# Substitutions in a minibinder against Peptidase M15

Target, Peptidase M15: MKKPATVQALEDLGRVRLSKHFFMRDFLYSEISQIEGIPNIPEYPDRAIEAGRGLCGQLLEPLQERFGRIHIRSAYRAPAVNARGAENNNQYSCAANEKNYAEHIWDYPDAEGHLGGYCLHRGAGIAALV

Starting binder: MMTDEELYELAEMAIKAIKKGGVDPPQGAIKFIEIGKSKGGDKKMIKKVAKRFEKEFPEKKKDVEEIIKEFF

A model of the two together, with the target as the first chain:
């Protein structure tokens, strides 16, 4: 899949099923993106989908089945969105991009070459504000 | 209200997911804490059980310690 360049292409990405209860759109919202006006679009959608399927299939689905509904608050951040959130003179206090590869930035590997997904559950607050 | 036994079960499920390679240890620890808190788990017990992630994954000990500090 190519990087979405239109509203329809972004909606098509959002319709991608990650697991029984989760779709890609559940993870594409970013408060930083909305406030700062920076698009939150994966550069490598296939990598982001693979990371999301791992997170949902291996962790979120078993936990939701056993302990009840999980609501996603903060998840995928594109590098430009995370970089804006990491600037010293704003109130988001995000970690720098190099610490968020394979964490919030699902489509870029970390320093060890791992891809992964990261999200925050509703009510966990602190990490999403940073 | 989540019991102590349920908190241990939650942690085991998160650790199992990490060991299967589907999630990173900090991510599993975050999910354990978030769900434990949102489902009414005892705060002191959640913090105690979260230390298991440091023991199970010592290579990520600093990251897990930072997560615990942020939530408690």
């Amino acid at each position: 899949m190519k990087k979405p360049a239109t509203v329809q292409a972004l909606e098509d990405l959002g319709r991608v099923r990650l697991s029984k209860h989760f779709f890609m759109r559940d993870f594409l919202y970013s408060e930083i993106s909305q406030i700062e006006g920076i698009p939150n679009i994966p550069e490598y959608p296939d990598r982001a989908i693979e990371a999301g399927r791992g997170l949902c299939g291996q962790l979120l689905e078993p936990l939701q089945e056993r302990f009840g509904r999980i609501h996603i608050r903060s998840a995928y951040r594109a590098p430009a969105v995370n970089a804006r959130g990491a600037e010293n003179n704003n109130q988001y206090s995000c970690a720098a991009n190099e610490k968020n590869y394979a964490e919030h930035i699902w489509d870029y590997p970390d320093a060890e070459g791992h891809l992964g997904g990261y999200c925050l559950h509703r009510g966990a607050g602190i990490a999403a504000l940073v | 209200m989540m019991t102590d036994e349920e908190l241990y079960e939650l942690a085991e499920m998160a650790i199992k997911a990490i060991k299967k390679g589907g999630v990173d240890p900090p991510q599993g620890a975050i999910k354990f804490i978030e769900i434990g808190k949102s489902k009414g788990g005892d705060k002191k017990m959640i913090k105690k059980v979260a230390k298991r992630f440091e023991k199970e994954f010592p290579e990520k000990k600093k990251d897990v310690e930072e997560i615990i500090k942020e939530f408690f």

All structures and binding changes described here are computed predictions, not measurements.

## The binder helices around target L59

Step 1 applies A17V to the starting design, which serves as the reference until a variant improves on it. Binder A17, in helix 1, rests against target L59. With A17V, the binder is predicted to hold the target far less firmly. The variant cannot be placed reliably on the target, and one plausible reason is that branched valine needs more room than this contact offers. A17 stays.

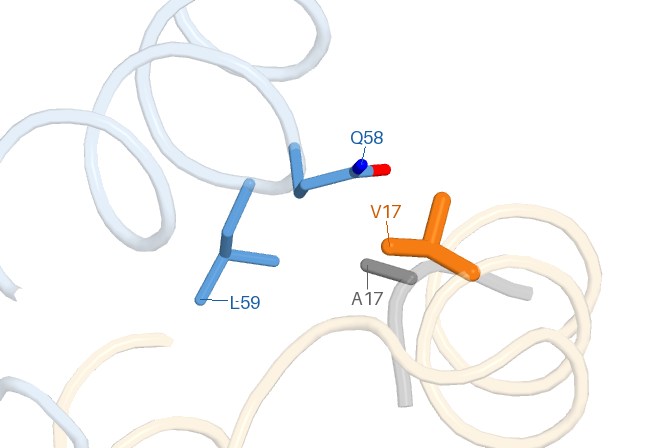
A17V is overlaid on the reference pose near target Q58 and L59, with the old side chain in gray, the new one in orange and target residues in blue. Only one of the repeated predictions is pictured each time, with dashes for its possible hydrogen bonds; the discussion ignores those that don't recur across predictions.

Step 2 makes the substitution E34M in helix 2, where the glutamate only grazes target L120. The prediction classes this mutant as affinity-reducing. Its bound arrangement is uncertain, so no new contacts are available to explain the loss, and E34 is retained.

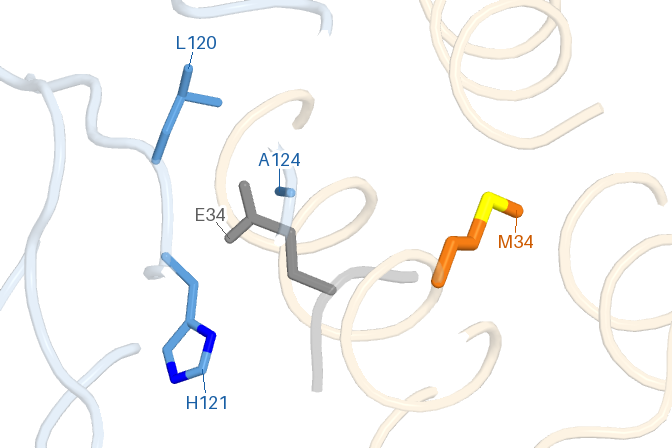
E34M is overlaid on the reference pose beside target L120, H121 and A124.

Step 3 introduces K31F, replacing a helix 2 lysine that lies against target L59, L60 and C119. The prediction flags K31F as a possible affinity gain. The binder shifts, and the phenylalanine keeps those partners while adding target L63, I70 and H121. This largely nonpolar patch probably accepts an uncharged side chain more readily than lysine, whose charge is costly to bury. The K31F variant becomes the reference.

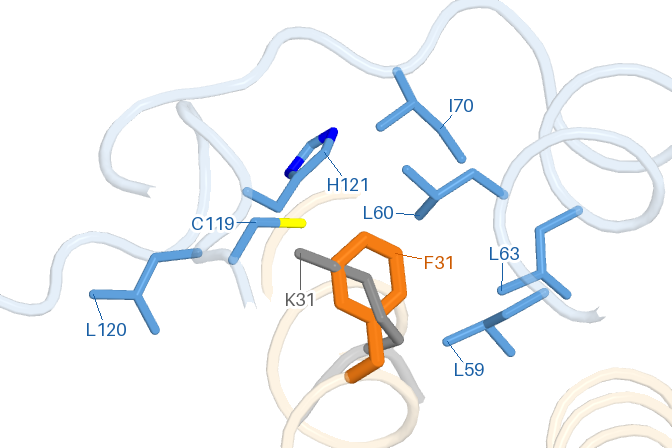
K31F is shown among target L59, L60, L63, I70, C119, L120 and H121.

Step 4 combines L10K+F31M. Binder L10, in helix 1, contacts target L63 and F67, while binder F31 occupies the patch just described. The pair likely makes a much looser binder than the reference, according to the prediction. No dependable complex emerges. Placing a charge against leucine and phenylalanine is a plausible cause, but its effect cannot be separated from the loss of the ring at position 31. Neither substitution is kept.

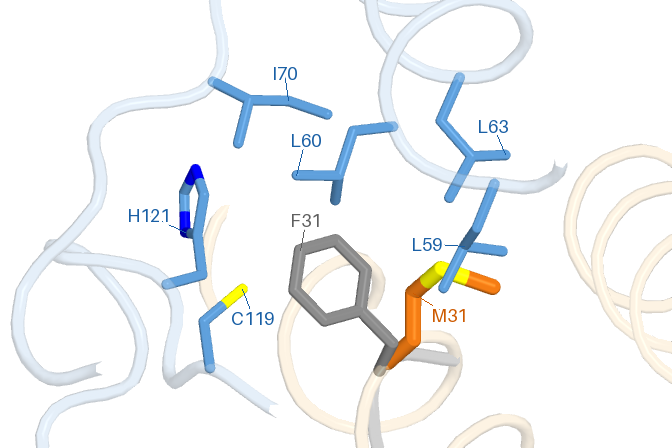
F31M is overlaid on the reference pose with target L59, L60, L63, I70, C119 and H121.

Step 5 tests A17S, at an alanine that now touches target Q58 as well as L59. Given A17S, the variant is expected to fall short of the reference in binding the target. Serine keeps both contacts and adds a hydrogen bond to the backbone of target Q58, which may not repay the cost of removing water from its hydroxyl. Together with step 1, this suggests a site for a side chain both small and nonpolar. Alanine remains.

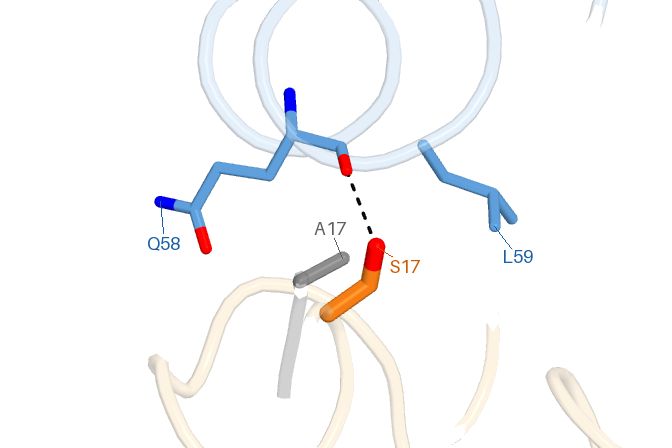
A17S is shown next to target Q58 and L59.

## Helix 1 and the surface around target R66

Step 6 places M13I in helix 1, where methionine lies across target P62, L63, R66 and F67. Predicted engagement of the target intensifies. Isoleucine keeps target P62, L63 and R66 but no longer reaches F67, and binder L10 loses its contact with target L63. The contacts alone do not explain the gain, although a less flexible side chain may give up less freedom on binding. M13I joins K31F in the reference.

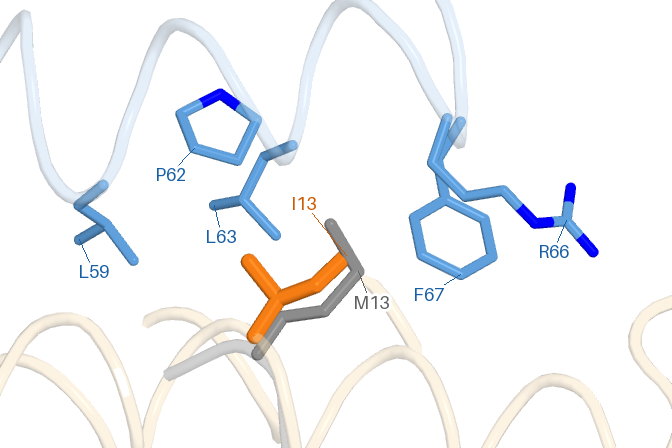
M13I is shown with target L59, P62, L63, R66 and F67.

Step 7 makes I18V at a helix 1 position that has no persistent contact with the target. With I18V, the binder is predicted to hold the target about as firmly as before. Valine also makes no lasting contact, which probably explains why removing one carbon matters so little. The reference keeps I18.

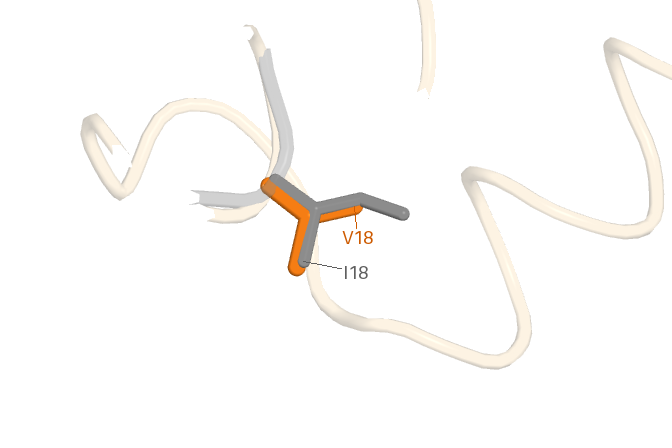
I18V is shown with no target residue near enough to be drawn.

Step 8 reverses a charge in helix 1 with E9R. The original glutamate forms a salt bridge with target R66. The mutant's computed classification is affinity-reducing. The new arginine still touches target R66, but two positive charges now sit close together. Exchanging attraction for repulsion is the likely cause, and E9 stays.

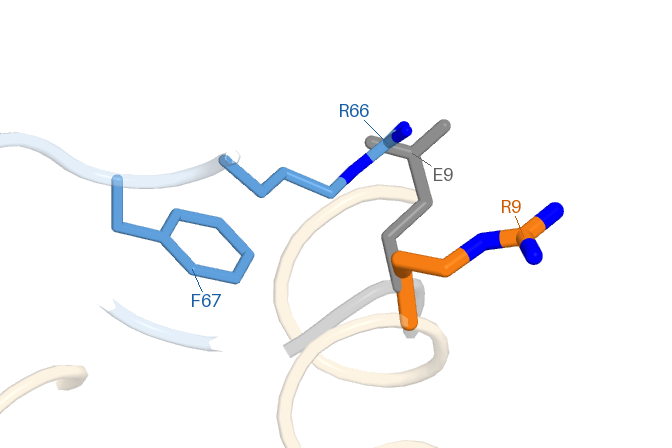
E9R is shown beside target R66 and F67.

Step 9 pairs E9Y+S38M, changing the same salt-bridging glutamate and a helix 2 serine that lightly brushes target H121, G123 and A124. The prediction flags a possible large loss of affinity. The variant has no trustworthy placement on the target. Tyrosine cannot supply the salt bridge, and methionine may crowd the target loop, so either or both could be responsible. The pair is discarded.

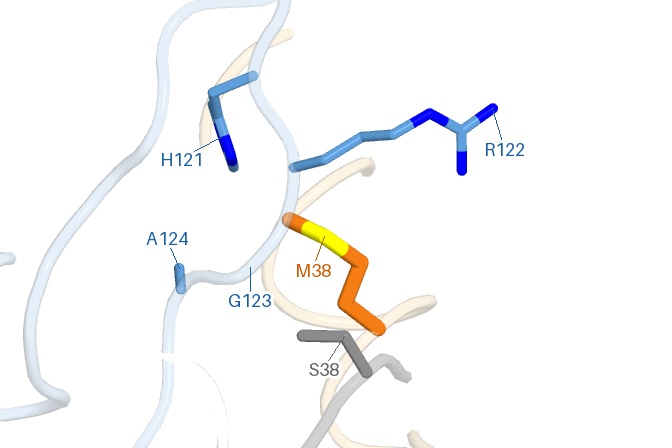
S38M is shown near target H121, R122, G123 and A124.

## Both contact helices and the target's loops

Step 10 alters helix 2 with F31T+E34V. In the reference, binder F31 contacts target L59, L60, L63, C119 and H121, and binder E34 meets target A124. As modelled, the pair likely leaves the binder neither appreciably tighter nor looser. Threonine retains only target L59 and H121, and valine skims target H121 and A124. Elsewhere, binder L10, Q27 and I30 gain contacts with target L63, L55 and L120, respectively, which may offset the smaller footprint at position 31. A ring there thus appears dispensable in this combination, but the reference is unchanged.

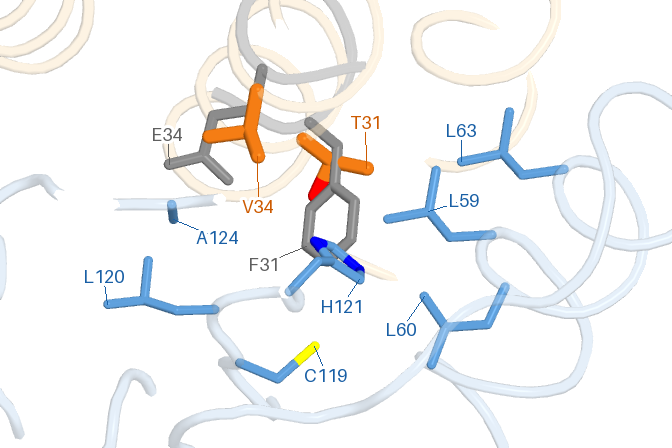
F31T+E34V is shown with target L59, L60, L63, C119, L120, H121 and A124.

Step 11 introduces Q27E in helix 2, where glutamine lies against target E103 and Y118. Given Q27E, the variant is expected to bind less well than the reference. Glutamate keeps both partners but brings a negative charge close to target E103. That repulsion probably accounts for the loss, even though binder D24 is no longer close to the same acidic residue. Q27 is retained.

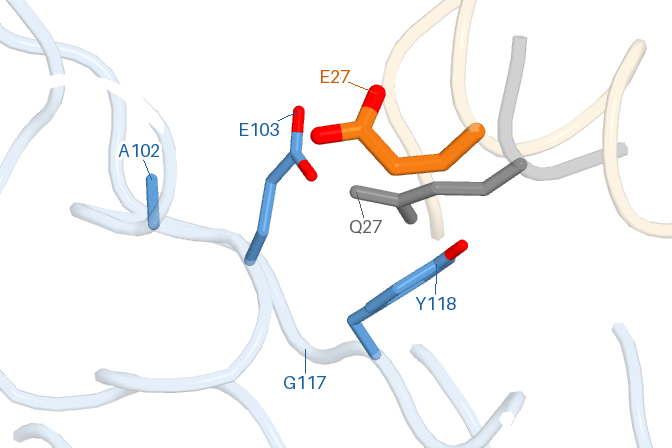
Q27E is shown among target A102, E103, G117 and Y118.

Step 12 returns to helix 1 with L10Y+A17S. Binder L10 touches target F67, and binder A17 touches target Q58 and L59. Computed engagement of the target wanes sharply. No bound arrangement can be assigned with confidence. A17S is already unfavorable alone in step 5, and the bulkier, more polar tyrosine may add to the penalty, although the reference differs between these steps. Neither substitution is carried forward.

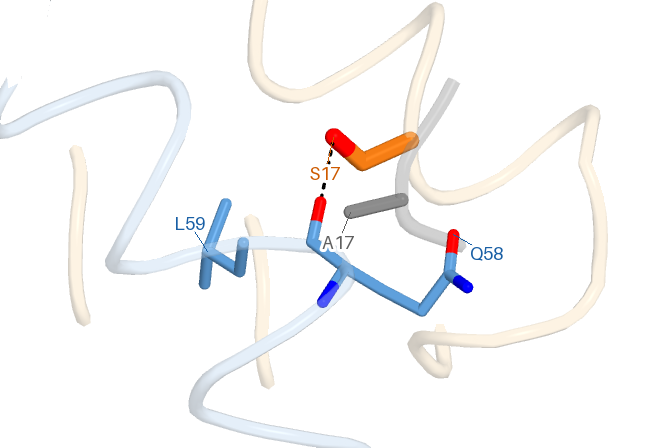
The A17S substitution of this pair is shown beside target Q58 and L59.

Step 13 applies I35F+S38A to helix 2. Binder I35 contacts target L63, while binder S38 sits just within reach of target H121, G123 and A124. With I35F+S38A, the binder is predicted to hold the target more firmly. Phenylalanine reaches target F67, I70 and H121, and alanine settles against target H121 and G123. Binder L10 regains target L63, while binder K39 loses its hydrogen bond to the backbone of target F67. The ring may fill nonpolar space while alanine permits a close approach to the loop, but their contributions are not separated. Both enter the reference.

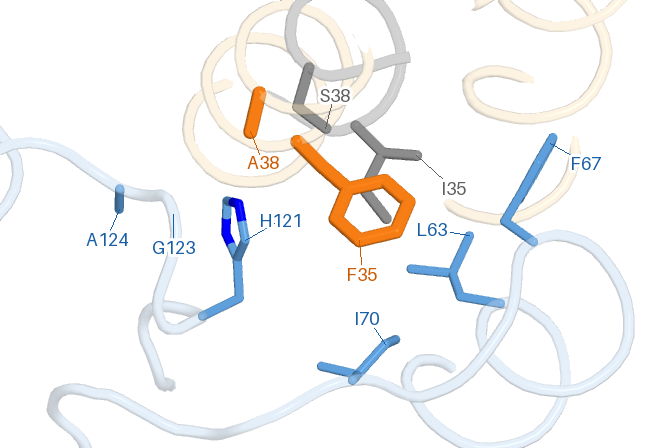
I35F+S38A is shown with target L63, F67, I70, H121, G123 and A124.

## The margins of the interface

Step 14 combines G22A+E70S. Binder G22, in a loop, makes glancing contact with target G54, L55, Q58 and G117, whereas binder E70, in helix 4, has no stable target partner. This mutant is classed as affinity-reducing in the prediction. Alanine rests against target G54 and Q58, and serine makes no lasting contact. Binder I13 and I30 lose target R66 and Y118, respectively, and binder D24 no longer lies near the like charge of target D110. The added methyl may disturb the loop's fit, but an indirect effect of E70S cannot be excluded. Both are set aside.

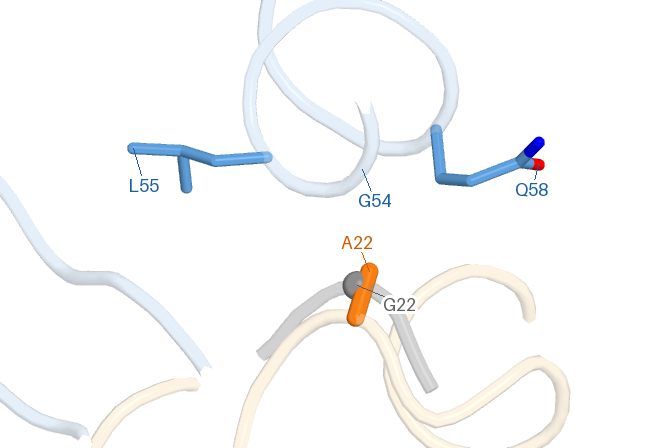
G22A is shown near target G54, L55 and Q58.

Step 15 makes F71K in helix 4, where phenylalanine leans on target A128. The computed flag on F71K is a possible affinity loss. Lysine finds no consistent partner, and the binder shifts. Binder E34 and A38 lose target A124 and G123, respectively, although binder K39 recovers its hydrogen bond to the target F67 backbone and binder D24 leaves the vicinity of target E103. The ring may help seat the binder along the target loop. F71 stays.

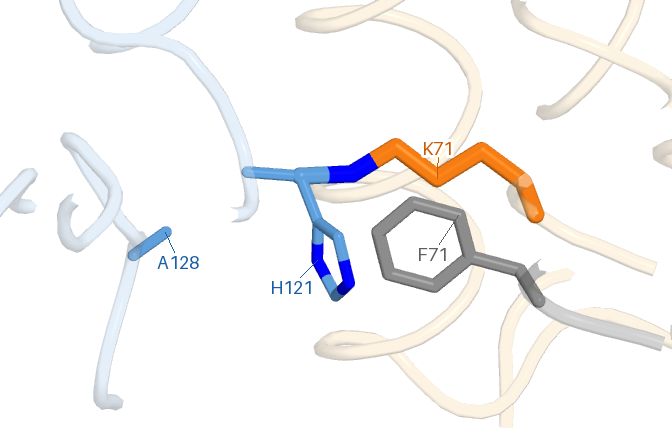
F71K is shown with target H121 and A128.

Step 16 introduces K20I in helix 1, where lysine lies alongside target Q58. By prediction, K20I likely makes the binder much looser than the reference. Isoleucine still touches target Q58, but the binder repositions, and its I30 and F31 lose target Y118 and C119, respectively. Binder K39 regains its hydrogen bond to the target F67 backbone, and binder D24 separates from target D110. A flexible side chain with a polar tip may suit the neighboring glutamine better than a branched hydrocarbon, though the local contact does not explain so large a loss. K20 is kept.

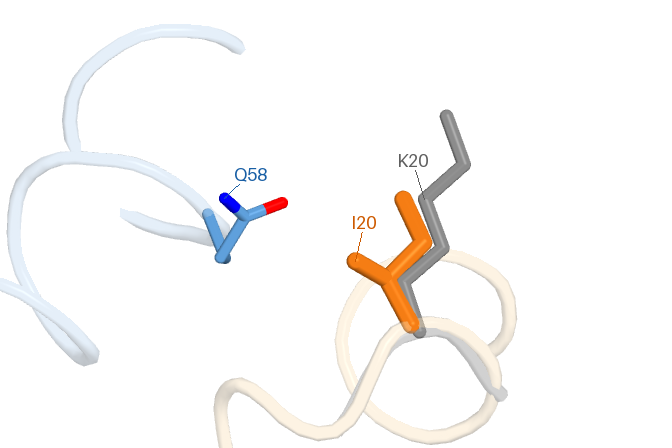
K20I is shown beside target Q58, with the reference binder overlaid on the variant's pose.

Step 17 tests A14L, at a helix 1 alanine that only just reaches target L59. Given A14L, the variant is expected to fall far short of the reference in binding the target. Leucine makes no fuller contact with target L59, and the binder moves. Binder E9, V23 and I30 gain packing contacts with target R66, Y118 and R122, respectively, while binder L10, I13 and A17 lose target L63, R66 and Q58. The extra bulk probably unseats helix 1, and A14 is retained.

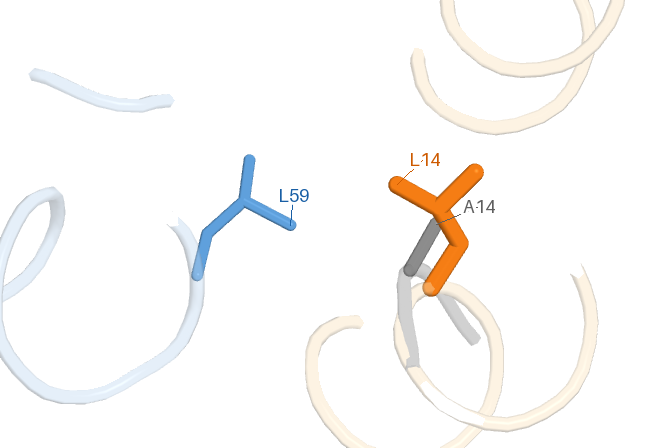
A14L is shown next to target L59.

## The interface as a whole

The best design overall is the reference from step 13, which carries M13I+K31F+I35F+S38A. It is predicted to bind far better than the starting design, and its interface is modelled with confidence.

Final binder: MMTDEELYELAEIAIKAIKKGGVDPPQGAIFFIEFGKAKGGDKKMIKKVAKRFEKEFPEKKKDVEEIIKEFF

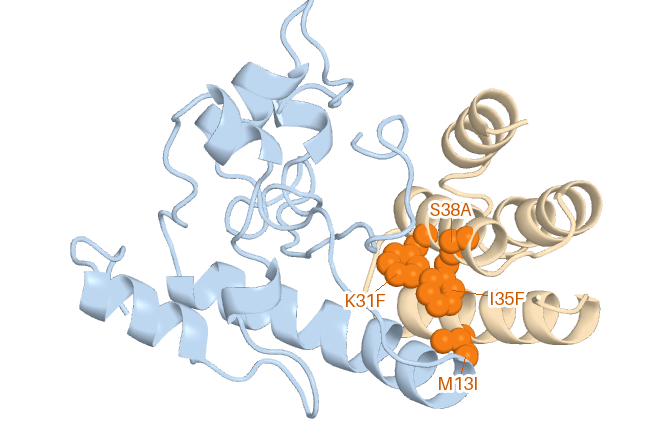
The final complex is shown with the target in pale blue, the binder in pale orange and the side chains that differ from the start as orange spheres.

The predictions favor a binder that covers target L59, L60, L63, F67, I70 and H121 with nonpolar side chains from two helices. Binder L10 and I13 supply these in helix 1, and F31 and F35 do so in helix 2. Isoleucine is preferred to methionine at position 13. Phenylalanine is preferred to lysine at position 31, although threonine does about as well as phenylalanine when accompanied by E34V. F35 and the small A38 are supported as a pair.

Around these residues, the predictions favor alanine at binder positions 14 and 17, an acidic residue at position 9 facing target R66, and neutral glutamine at position 27 beside target E103. They also favor keeping binder K20 against target Q58 and binder F71 against target A128. They disfavor added bulk at positions 14 and 17, a hydroxyl at 17, methionine at 34, isoleucine at 20, lysine at 71, and new like charges beside target R66 or E103. Replacing binder L10 with lysine or tyrosine, or enlarging position 22 or 38, also looks unfavorable, though that evidence comes only from paired substitutions.